# Sequence edits in a nanobody against acyl carrier protein

The target was acyl carrier protein from Erysipelotrichaceae: MIKFWQGESLMNYLEVLDQLVREYAPDHHNLTPETTFEELGMDGIDLVDFMLKVEEKFDIVVPDSKMLDLHSIQDVLDMISESTGQEEKY

The starting nanobody, numbered sequentially along its chain, was: QVQLQESGGGLVQPGGSLRLSCAASGFTFSDRSMRWYRQAPGEEREFVAFIFRDGSYTNYADSVKGRFTISRDNGKNTLYLQMNSLKPEDTAVYFCVAPNDPYELSWGQGTQVTVSS

Computed backbone of the complex, before any changes:
């Protein structure tokens, strides 16, 4: 099931991910949830490096199996949501 | 059942060195990237270092870059952290970490590193 972040929180996450992706794909135009890593020209090492930056930025830990299943930006957004619990737990 | 056992902690003076080890069992070690985390008293757990499953890529927290080196020996199912130029700020319990699906973590018991000032 694809989940979408609503409102300004989604825009903030996409902006952060857009900045992080520029190190690997400086010529991309617009990042959308549907953008694939194949379209961005990112290989497996790039994805691992990128996900470590995502982990630091969002204060999460992502299992290797999830890193290896990444295809699109939506997958990263889903992972951030799942790792943080999406809900305020406090 | 994932088992992680850290060792090698101790008391050192500033500028000293320690080498931590983590013995891993209960899973295929060579299939998993590994991490070191640390936790100082009253603080949240903090990322220290990452190493890819085959050892081809490493990454470090800014605070330890140039001083700490993560490595692994997949033939011995062992993860290492070489810590040089230790500072009082490095005082913490150090944890070996293996990630699991879905978003579970397997943590060792930790090994205490104390750098006295």
């Amino acid at each position: 099931m694809i989940k979408f972040w609503q409102g300004e929180s989604l825009m903030n996450y996409l902006e952060v991910l857009d900045q992080l992706v520029r190190e690997y794909a400086p010529d991309h135009h617009n990042l959308t949830p549907e953008t694939t890593f194949e379209e961005l020209g990112m290989d497996g090492i790039d994805l691992v490096d990128f996900m470590l930056k995502v982990e630091e930025k969002f204060d999460i830990v992502v299992p290797d199996s999830k890193m290896l299943d990444l295809h699109s930006i939506q997958d990263v957004l889903d992972m951030i949501s799942e790792s943080t619990g999406q809900e305020e737990k406090y | 059942q994932v088992q992680l056992q850290e060792s090698g902690g101790g008391l050192v003076q500033p500028g000293g060195s320690l080498r931590l080890s983590c013995a891993a069992s209960g899973f295929t070690f060579s299939d998993r990237s590994m991490r070191w985390y640390r936790q100082a008293p009253g603080e949240e757990r903090e990322f220290v270092a990452f190493i890819f499953r085959d050892g081809s890529y490493t990454n470090y927290a800014d605070s330890v870059k140039g001083r700490f080196t993560i490595s692994r020996d997949n033939g011995k199912n062992t993860l290492y952290l070489q810590m040089n130029s230790l500072k009082p700020e490095d005082t913490a319990v150090y944890f070996c970490v293996a990630p699991n699906d879905p978003y579970e973590l397997s943590w060792g018991q930790g090994t205490q590193v104390t750098v006295s000032s």

Every structure and every verdict on binding below came from computation, and none from experiment.

Round 1. The substitutions D101G and E104G, both in the nanobody's CDR3 loop, underperformed the starting design in silico. Binder Asp101 had hydrogen-bonded to target Ser65, while binder Glu104 had no steady partner. With two glycines, the nanobody could not be placed reliably on the target. A lost polar side chain or a floppier loop could have been responsible, and the starting design remained the baseline.

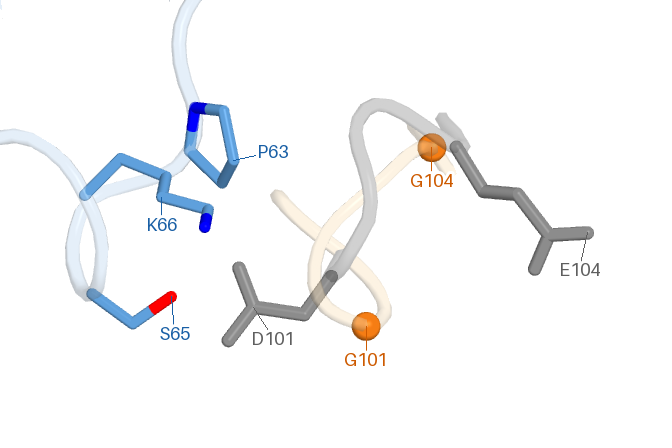
D101G and E104G are laid onto the earlier pose near target Pro63, Ser65 and Lys66, with old side chains in gray, new ones in orange and target residues in blue. In every panel, a dashed line is a polar contact in that particular model; a bond that most other predictions lack is treated as absent in the text.

Round 2. With F52L in CDR2 and P99G in CDR3, predicted affinity fell. Binder Phe52 had rested against target Val48, and binder Pro99 had grazed target Val62, Pro63 and Asp64. The variant gave no trustworthy binding geometry and was dropped. Exchanging rigid proline for flexible glycine may have loosened CDR3, but this round could not separate the two substitutions.

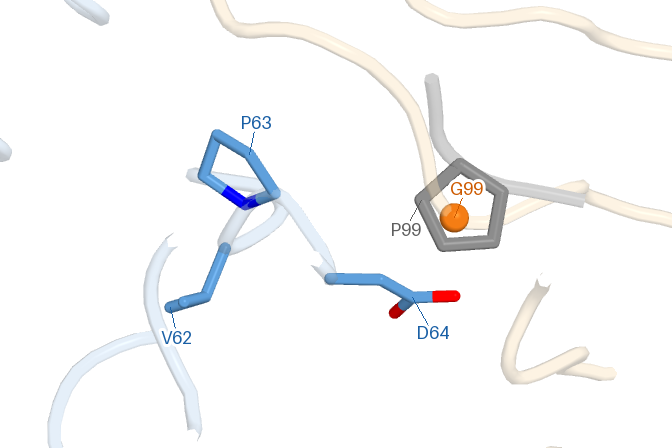
P99G is shown beside target Val62, Pro63 and Asp64.

Round 3. F52L, this time paired with P102D in CDR3, outperformed the baseline in silico. The binder's new Leu52 kept the hydrophobic contact with target Val48, and its Asp102 brushed target Gln86, where proline had made no lasting contact. These small differences did not explain the gain or assign it to either substitution, though they made P99G the likelier culprit in round 2. Both F52L and P102D were carried forward.

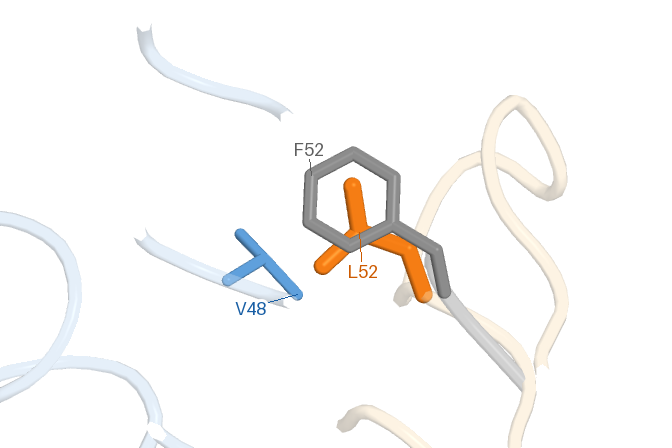
F52L is shown with target Val48.

Round 4. Predicted affinity fell sharply with D101V alone in CDR3. The hydrogen bond from binder Asp101 to target Ser65 disappeared, and valine only skimmed target Pro63. Binder Tyr103 picked up a contact with target Val62, evidently without making up the difference. Valine's side chain cannot form hydrogen bonds, and a branched hydrophobic group probably suited this polar spot poorly. Aspartate stayed.

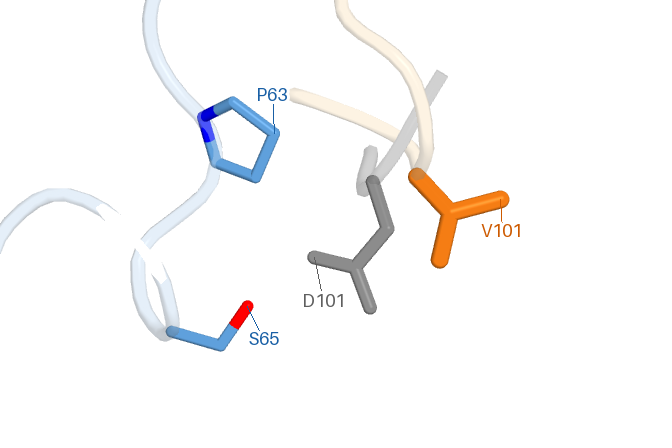
D101V appears next to target Pro63 and Ser65.

Round 5. N100S, in CDR3, left predicted affinity about where it was. Asparagine and serine each made only glancing contact with target Pro63, which suggested that neither side chain contributed much to the interface. The baseline kept Asn100.

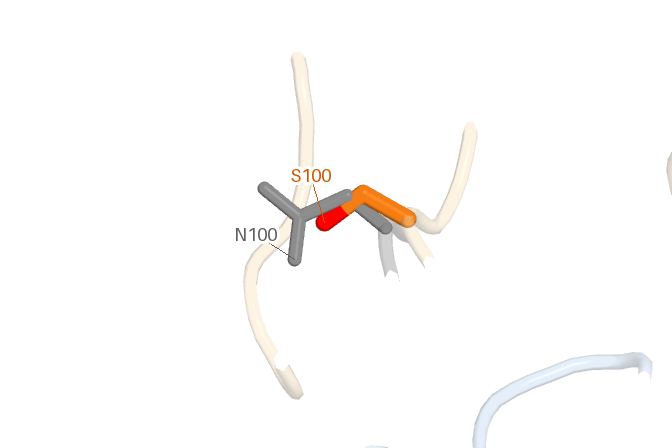
N100S is shown with no target residue close enough to be drawn.

Round 6. A variant combining F50V in CDR2 with D101W in CDR3 underperformed by a wide margin in silico. Binder Phe50 had lain against target Val48 and Leu52, and binder Asp101 had bonded to target Ser65. No dependable model of the new complex emerged. Valine may have been too short to cover the hydrophobic patch, and tryptophan too bulky for the polar site. Neither was kept.

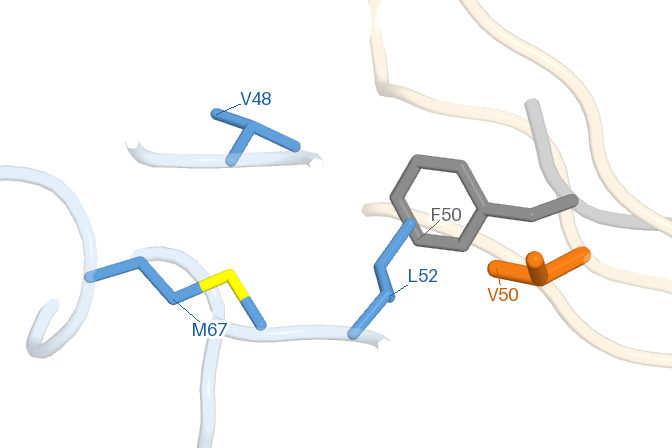
F50V is shown among target Val48, Leu52 and Met67.

Round 7. R35Q in CDR1 and Y103D in CDR3 brought a steep fall in predicted affinity. Binder Arg35 had formed a salt bridge with target Glu55. Binder Tyr103 had nestled against target Pro63, Lys66, Met79, Glu82 and Ser83, also hydrogen-bonding to Glu82. The variant, which had no reliable placement, gave up both a positive charge and a broad aromatic surface while adding a carboxylate near an acidic residue. Any of these could have hurt, and the baseline stood.

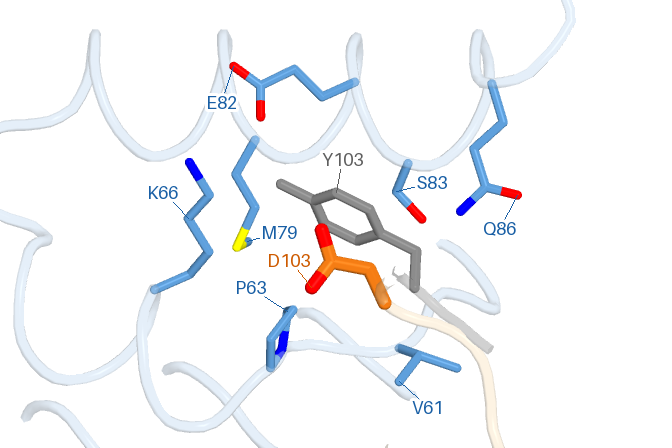
Y103D is laid onto the earlier pose, with target residues including Pro63, Lys66, Met79, Glu82 and Ser83.

Round 8. The pair S33R in CDR1 and R53E in CDR2 heavily underperformed in silico. Binder Ser33 had made two hydrogen bonds to target Asp64, one through the backbone, whereas binder Arg53 had only just reached target Leu68. The variant's position on the target was uncertain. Arginine might seem a natural partner for aspartate, but it may not have fitted where serine did, and the acidic target may also have repelled the new glutamate. Both were discarded.

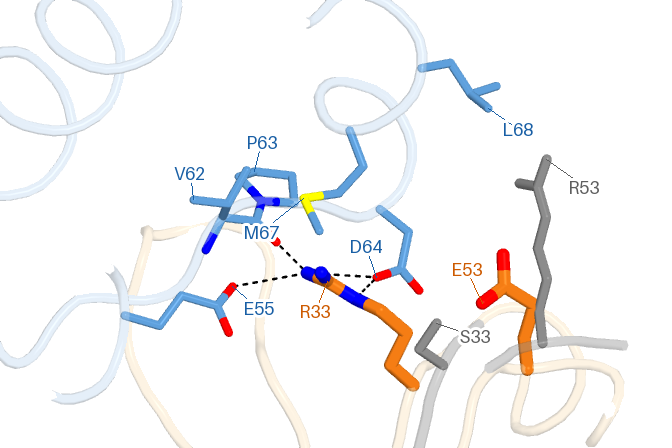
S33R and R53E are shown with target residues including Glu55, Asp64, Met67 and Leu68.

Round 9. With R53H in CDR2 and E104G in CDR3, predicted affinity rose. Binder His53 lost the arginine's faint contact with target Leu68, while binder Gly104 grazed target Val61 just as glutamate had. The hydrogen bond from binder Asp101 to target Ser65 also dropped out of this model, so the contacts did not account for the improvement. That loss further suggested that valine's cost in round 4 involved more than one missing bond. Both substitutions entered the baseline.

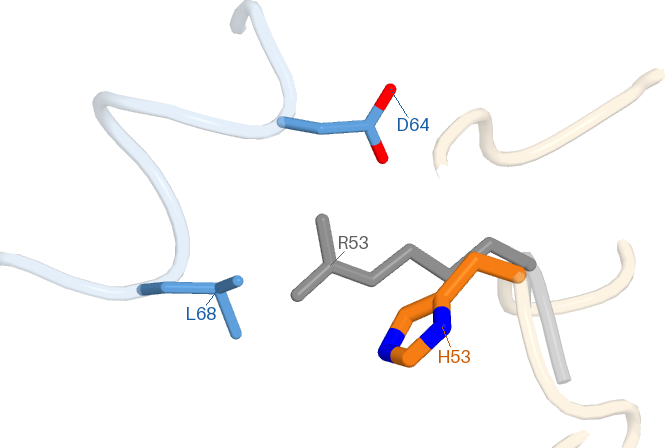
R53H appears with target Asp64 and Leu68.

Round 10. Introducing R35Y in CDR1 and F50W in CDR2 made predicted affinity fall a long way. Tyrosine could not reproduce the salt bridge from binder Arg35 to target Glu55, and tryptophan put a larger ring where binder Phe50 had met target Val48 and Leu52. Without a credible arrangement of the complex, lost charge and crowding both remained possible explanations. The baseline was unchanged.

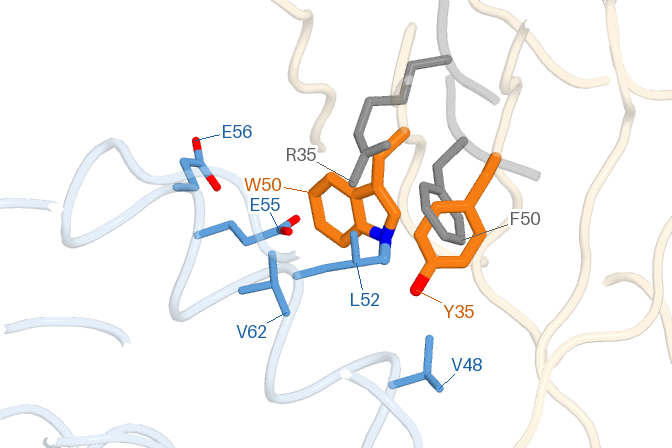
F50W and R35Y are shown near target Val48, Leu52, Glu55, Glu56 and Val62.

Round 11. L52G in CDR2, together with N100H in CDR3, greatly underperformed the baseline in silico. Glycine lost the contact that binder Leu52 had made with target Val48, and binder Tyr57 stopped packing against target Asp49 and Leu52. Binder His100 touched target Pro63 as lightly as asparagine had. The lost contacts clustered in CDR2, hinting that the leucine helped support that loop, although neither substitution was tested alone. The pair was set aside.

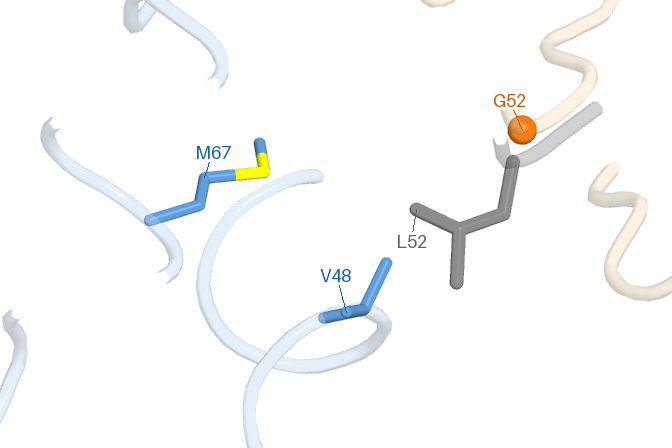
L52G is shown beside target Val48 and Met67.

Round 12. The single CDR2 substitution F50H produced a large fall in predicted affinity. Phenylalanine had covered both Val48 and Leu52 of the target, which lie one helical turn apart, but histidine kept only the contact with the leucine. A smaller, more polar ring was apparently a poor match for this hydrophobic surface. Here the effect could be traced to one position, and binder Phe50 was retained.

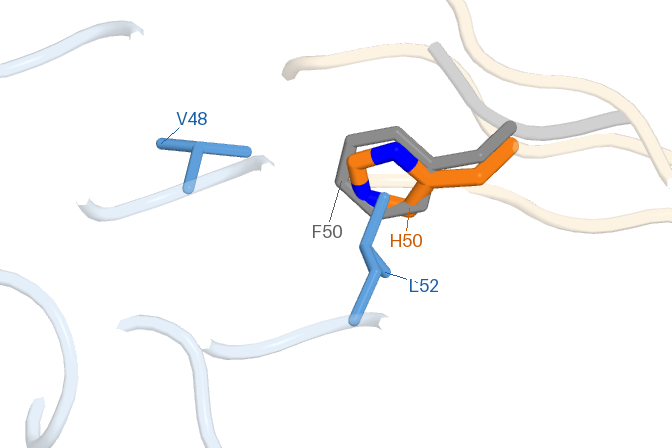
F50H appears against target Val48 and Leu52.

Round 13. Combining R35H in CDR1 with F50L in CDR2 gave a variant that strongly underperformed in silico. It could not be positioned with confidence and was not kept. Histidine is shorter than arginine and mostly uncharged at neutral pH, so it was unlikely to preserve the salt bridge to target Glu55. Leucine, though hydrophobic, lacked the flat ring that had spanned target Val48 and Leu52. Either change, or both, could have caused the decline.

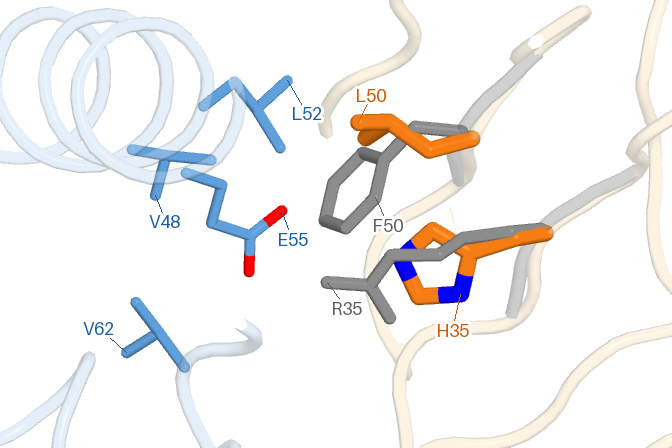
F50L and R35H are laid onto the earlier pose near target Val48, Leu52, Glu55 and Val62.

Round 14. After N100E in CDR3, predicted affinity was essentially unchanged. Glutamate, like asparagine, merely brushed target Pro63. Since both a small serine and a longer, charged glutamate had been tolerated, this position seemed fairly indifferent to which polar side chain it carried. Binder Asn100 again stayed in place.

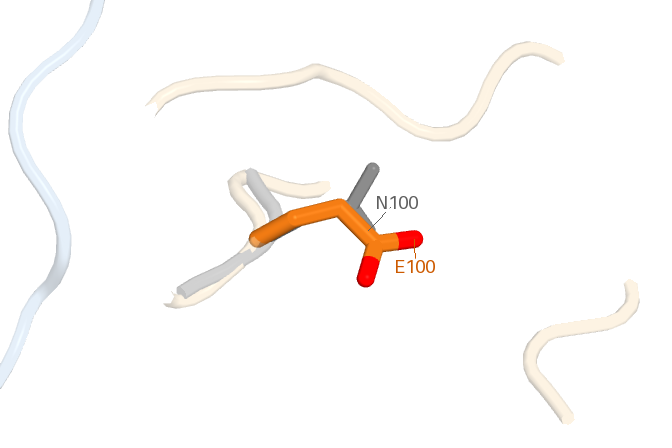
N100E is shown without target residues, as none lies close enough to be drawn.

Round 15. L52F in CDR2 and D102P in CDR3 restored two starting residues, and predicted affinity fell steeply. In the baseline, binder Leu52 had leaned on target Val48, while binder Asp102 had no consistent target contact. The reverted design yielded no convincing complex. This agreed with round 3, but because the two positions again changed together, their contributions remained unresolved. The binder kept Leu52 and Asp102.

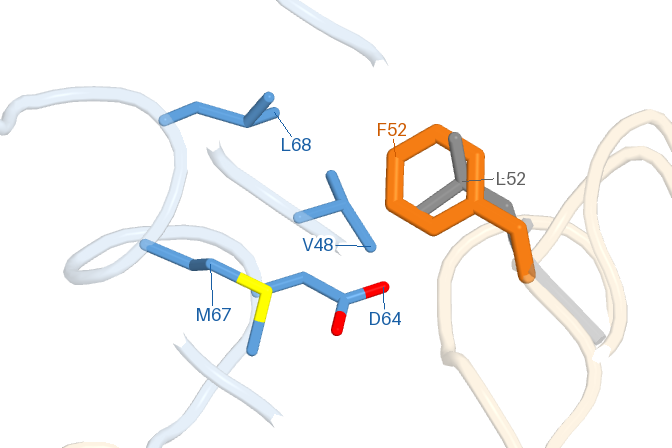
L52F is shown with target Val48, Asp64, Met67 and Leu68.

Round 16. P99V, alone in CDR3, outperformed the baseline in silico. Proline had made only marginal contact with target Val61, Val62 and Asp64, whereas valine packed against the target loop of Val61, Val62 and Pro63. Binder Tyr103 also gained a contact with target Val62 and lost one with target Met79. The branched hydrophobic side chain probably fitted this nonpolar loop more closely, offering a surface that the glycine of round 2 lacked. The substitution was kept.

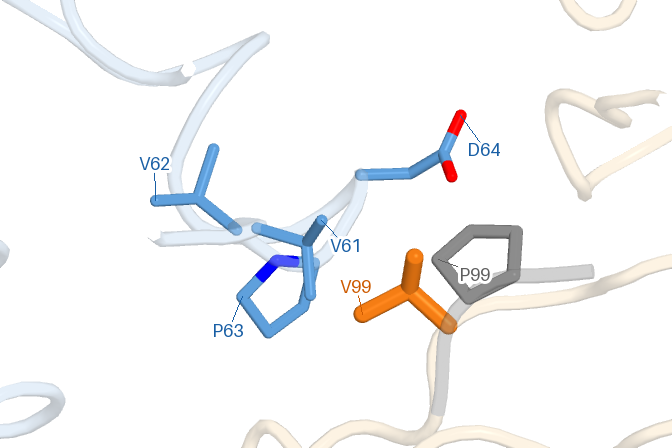
P99V appears alongside target Val61, Val62, Pro63 and Asp64.

The best design overall came from round 16 and carried F52L, R53H, P99V, P102D and E104G. It far outperformed the starting nanobody in silico, although its interface was predicted with only moderate confidence.

Its sequence was: QVQLQESGGGLVQPGGSLRLSCAASGFTFSDRSMRWYRQAPGEEREFVAFILHDGSYTNYADSVKGRFTISRDNGKNTLYLQMNSLKPEDTAVYFCVAVNDDYGLSWGQGTQVTVSS

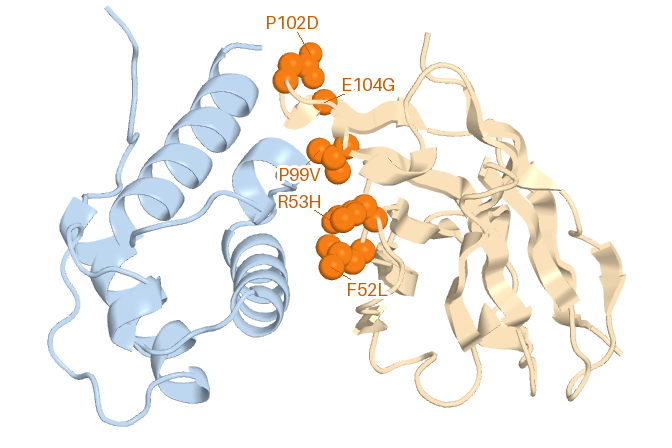
The whole final complex is shown with the target in pale blue, the binder in pale orange and the side chains that differ from the start as orange spheres.

The predictions favored a binder that covered two hydrophobic areas of this target. On the helix bearing target Val48 and Leu52, binder Phe50 was much preferred to histidine. It was joined there by binder Leu52, Asn59 and Tyr57, the last of which also reached target Ile45 and hydrogen-bonded to target Asp49. On the target loop from Val61 to Pro63, the favored design used the aliphatic Val99 and Leu105 along with the aromatic Tyr103, which also hydrogen-bonded to target Glu82. Binder Tyr57, Asn59 and Leu105 were never varied, so the case for them rested on modelled contacts alone.

Around these areas, the predictions favored well-matched polar partners on the binder: a small Ser33 for target Asp64, a long, positive Arg35 for target Glu55, and Asp101 for target Ser65, a hydrogen bond seen again in the final model. Binder positions 33, 35 and 103 were changed only in pairs, which left their individual weight uncertain. There was more room for change at binder positions 53, 100, 102 and 104, which made little contact with the target. The changes to avoid, as far as the predictions went, were a polar ring at position 50, a hydrophobic residue at 101, and combinations that removed the salt bridge, put bulk at 33 or cut contacting side chains back to glycine.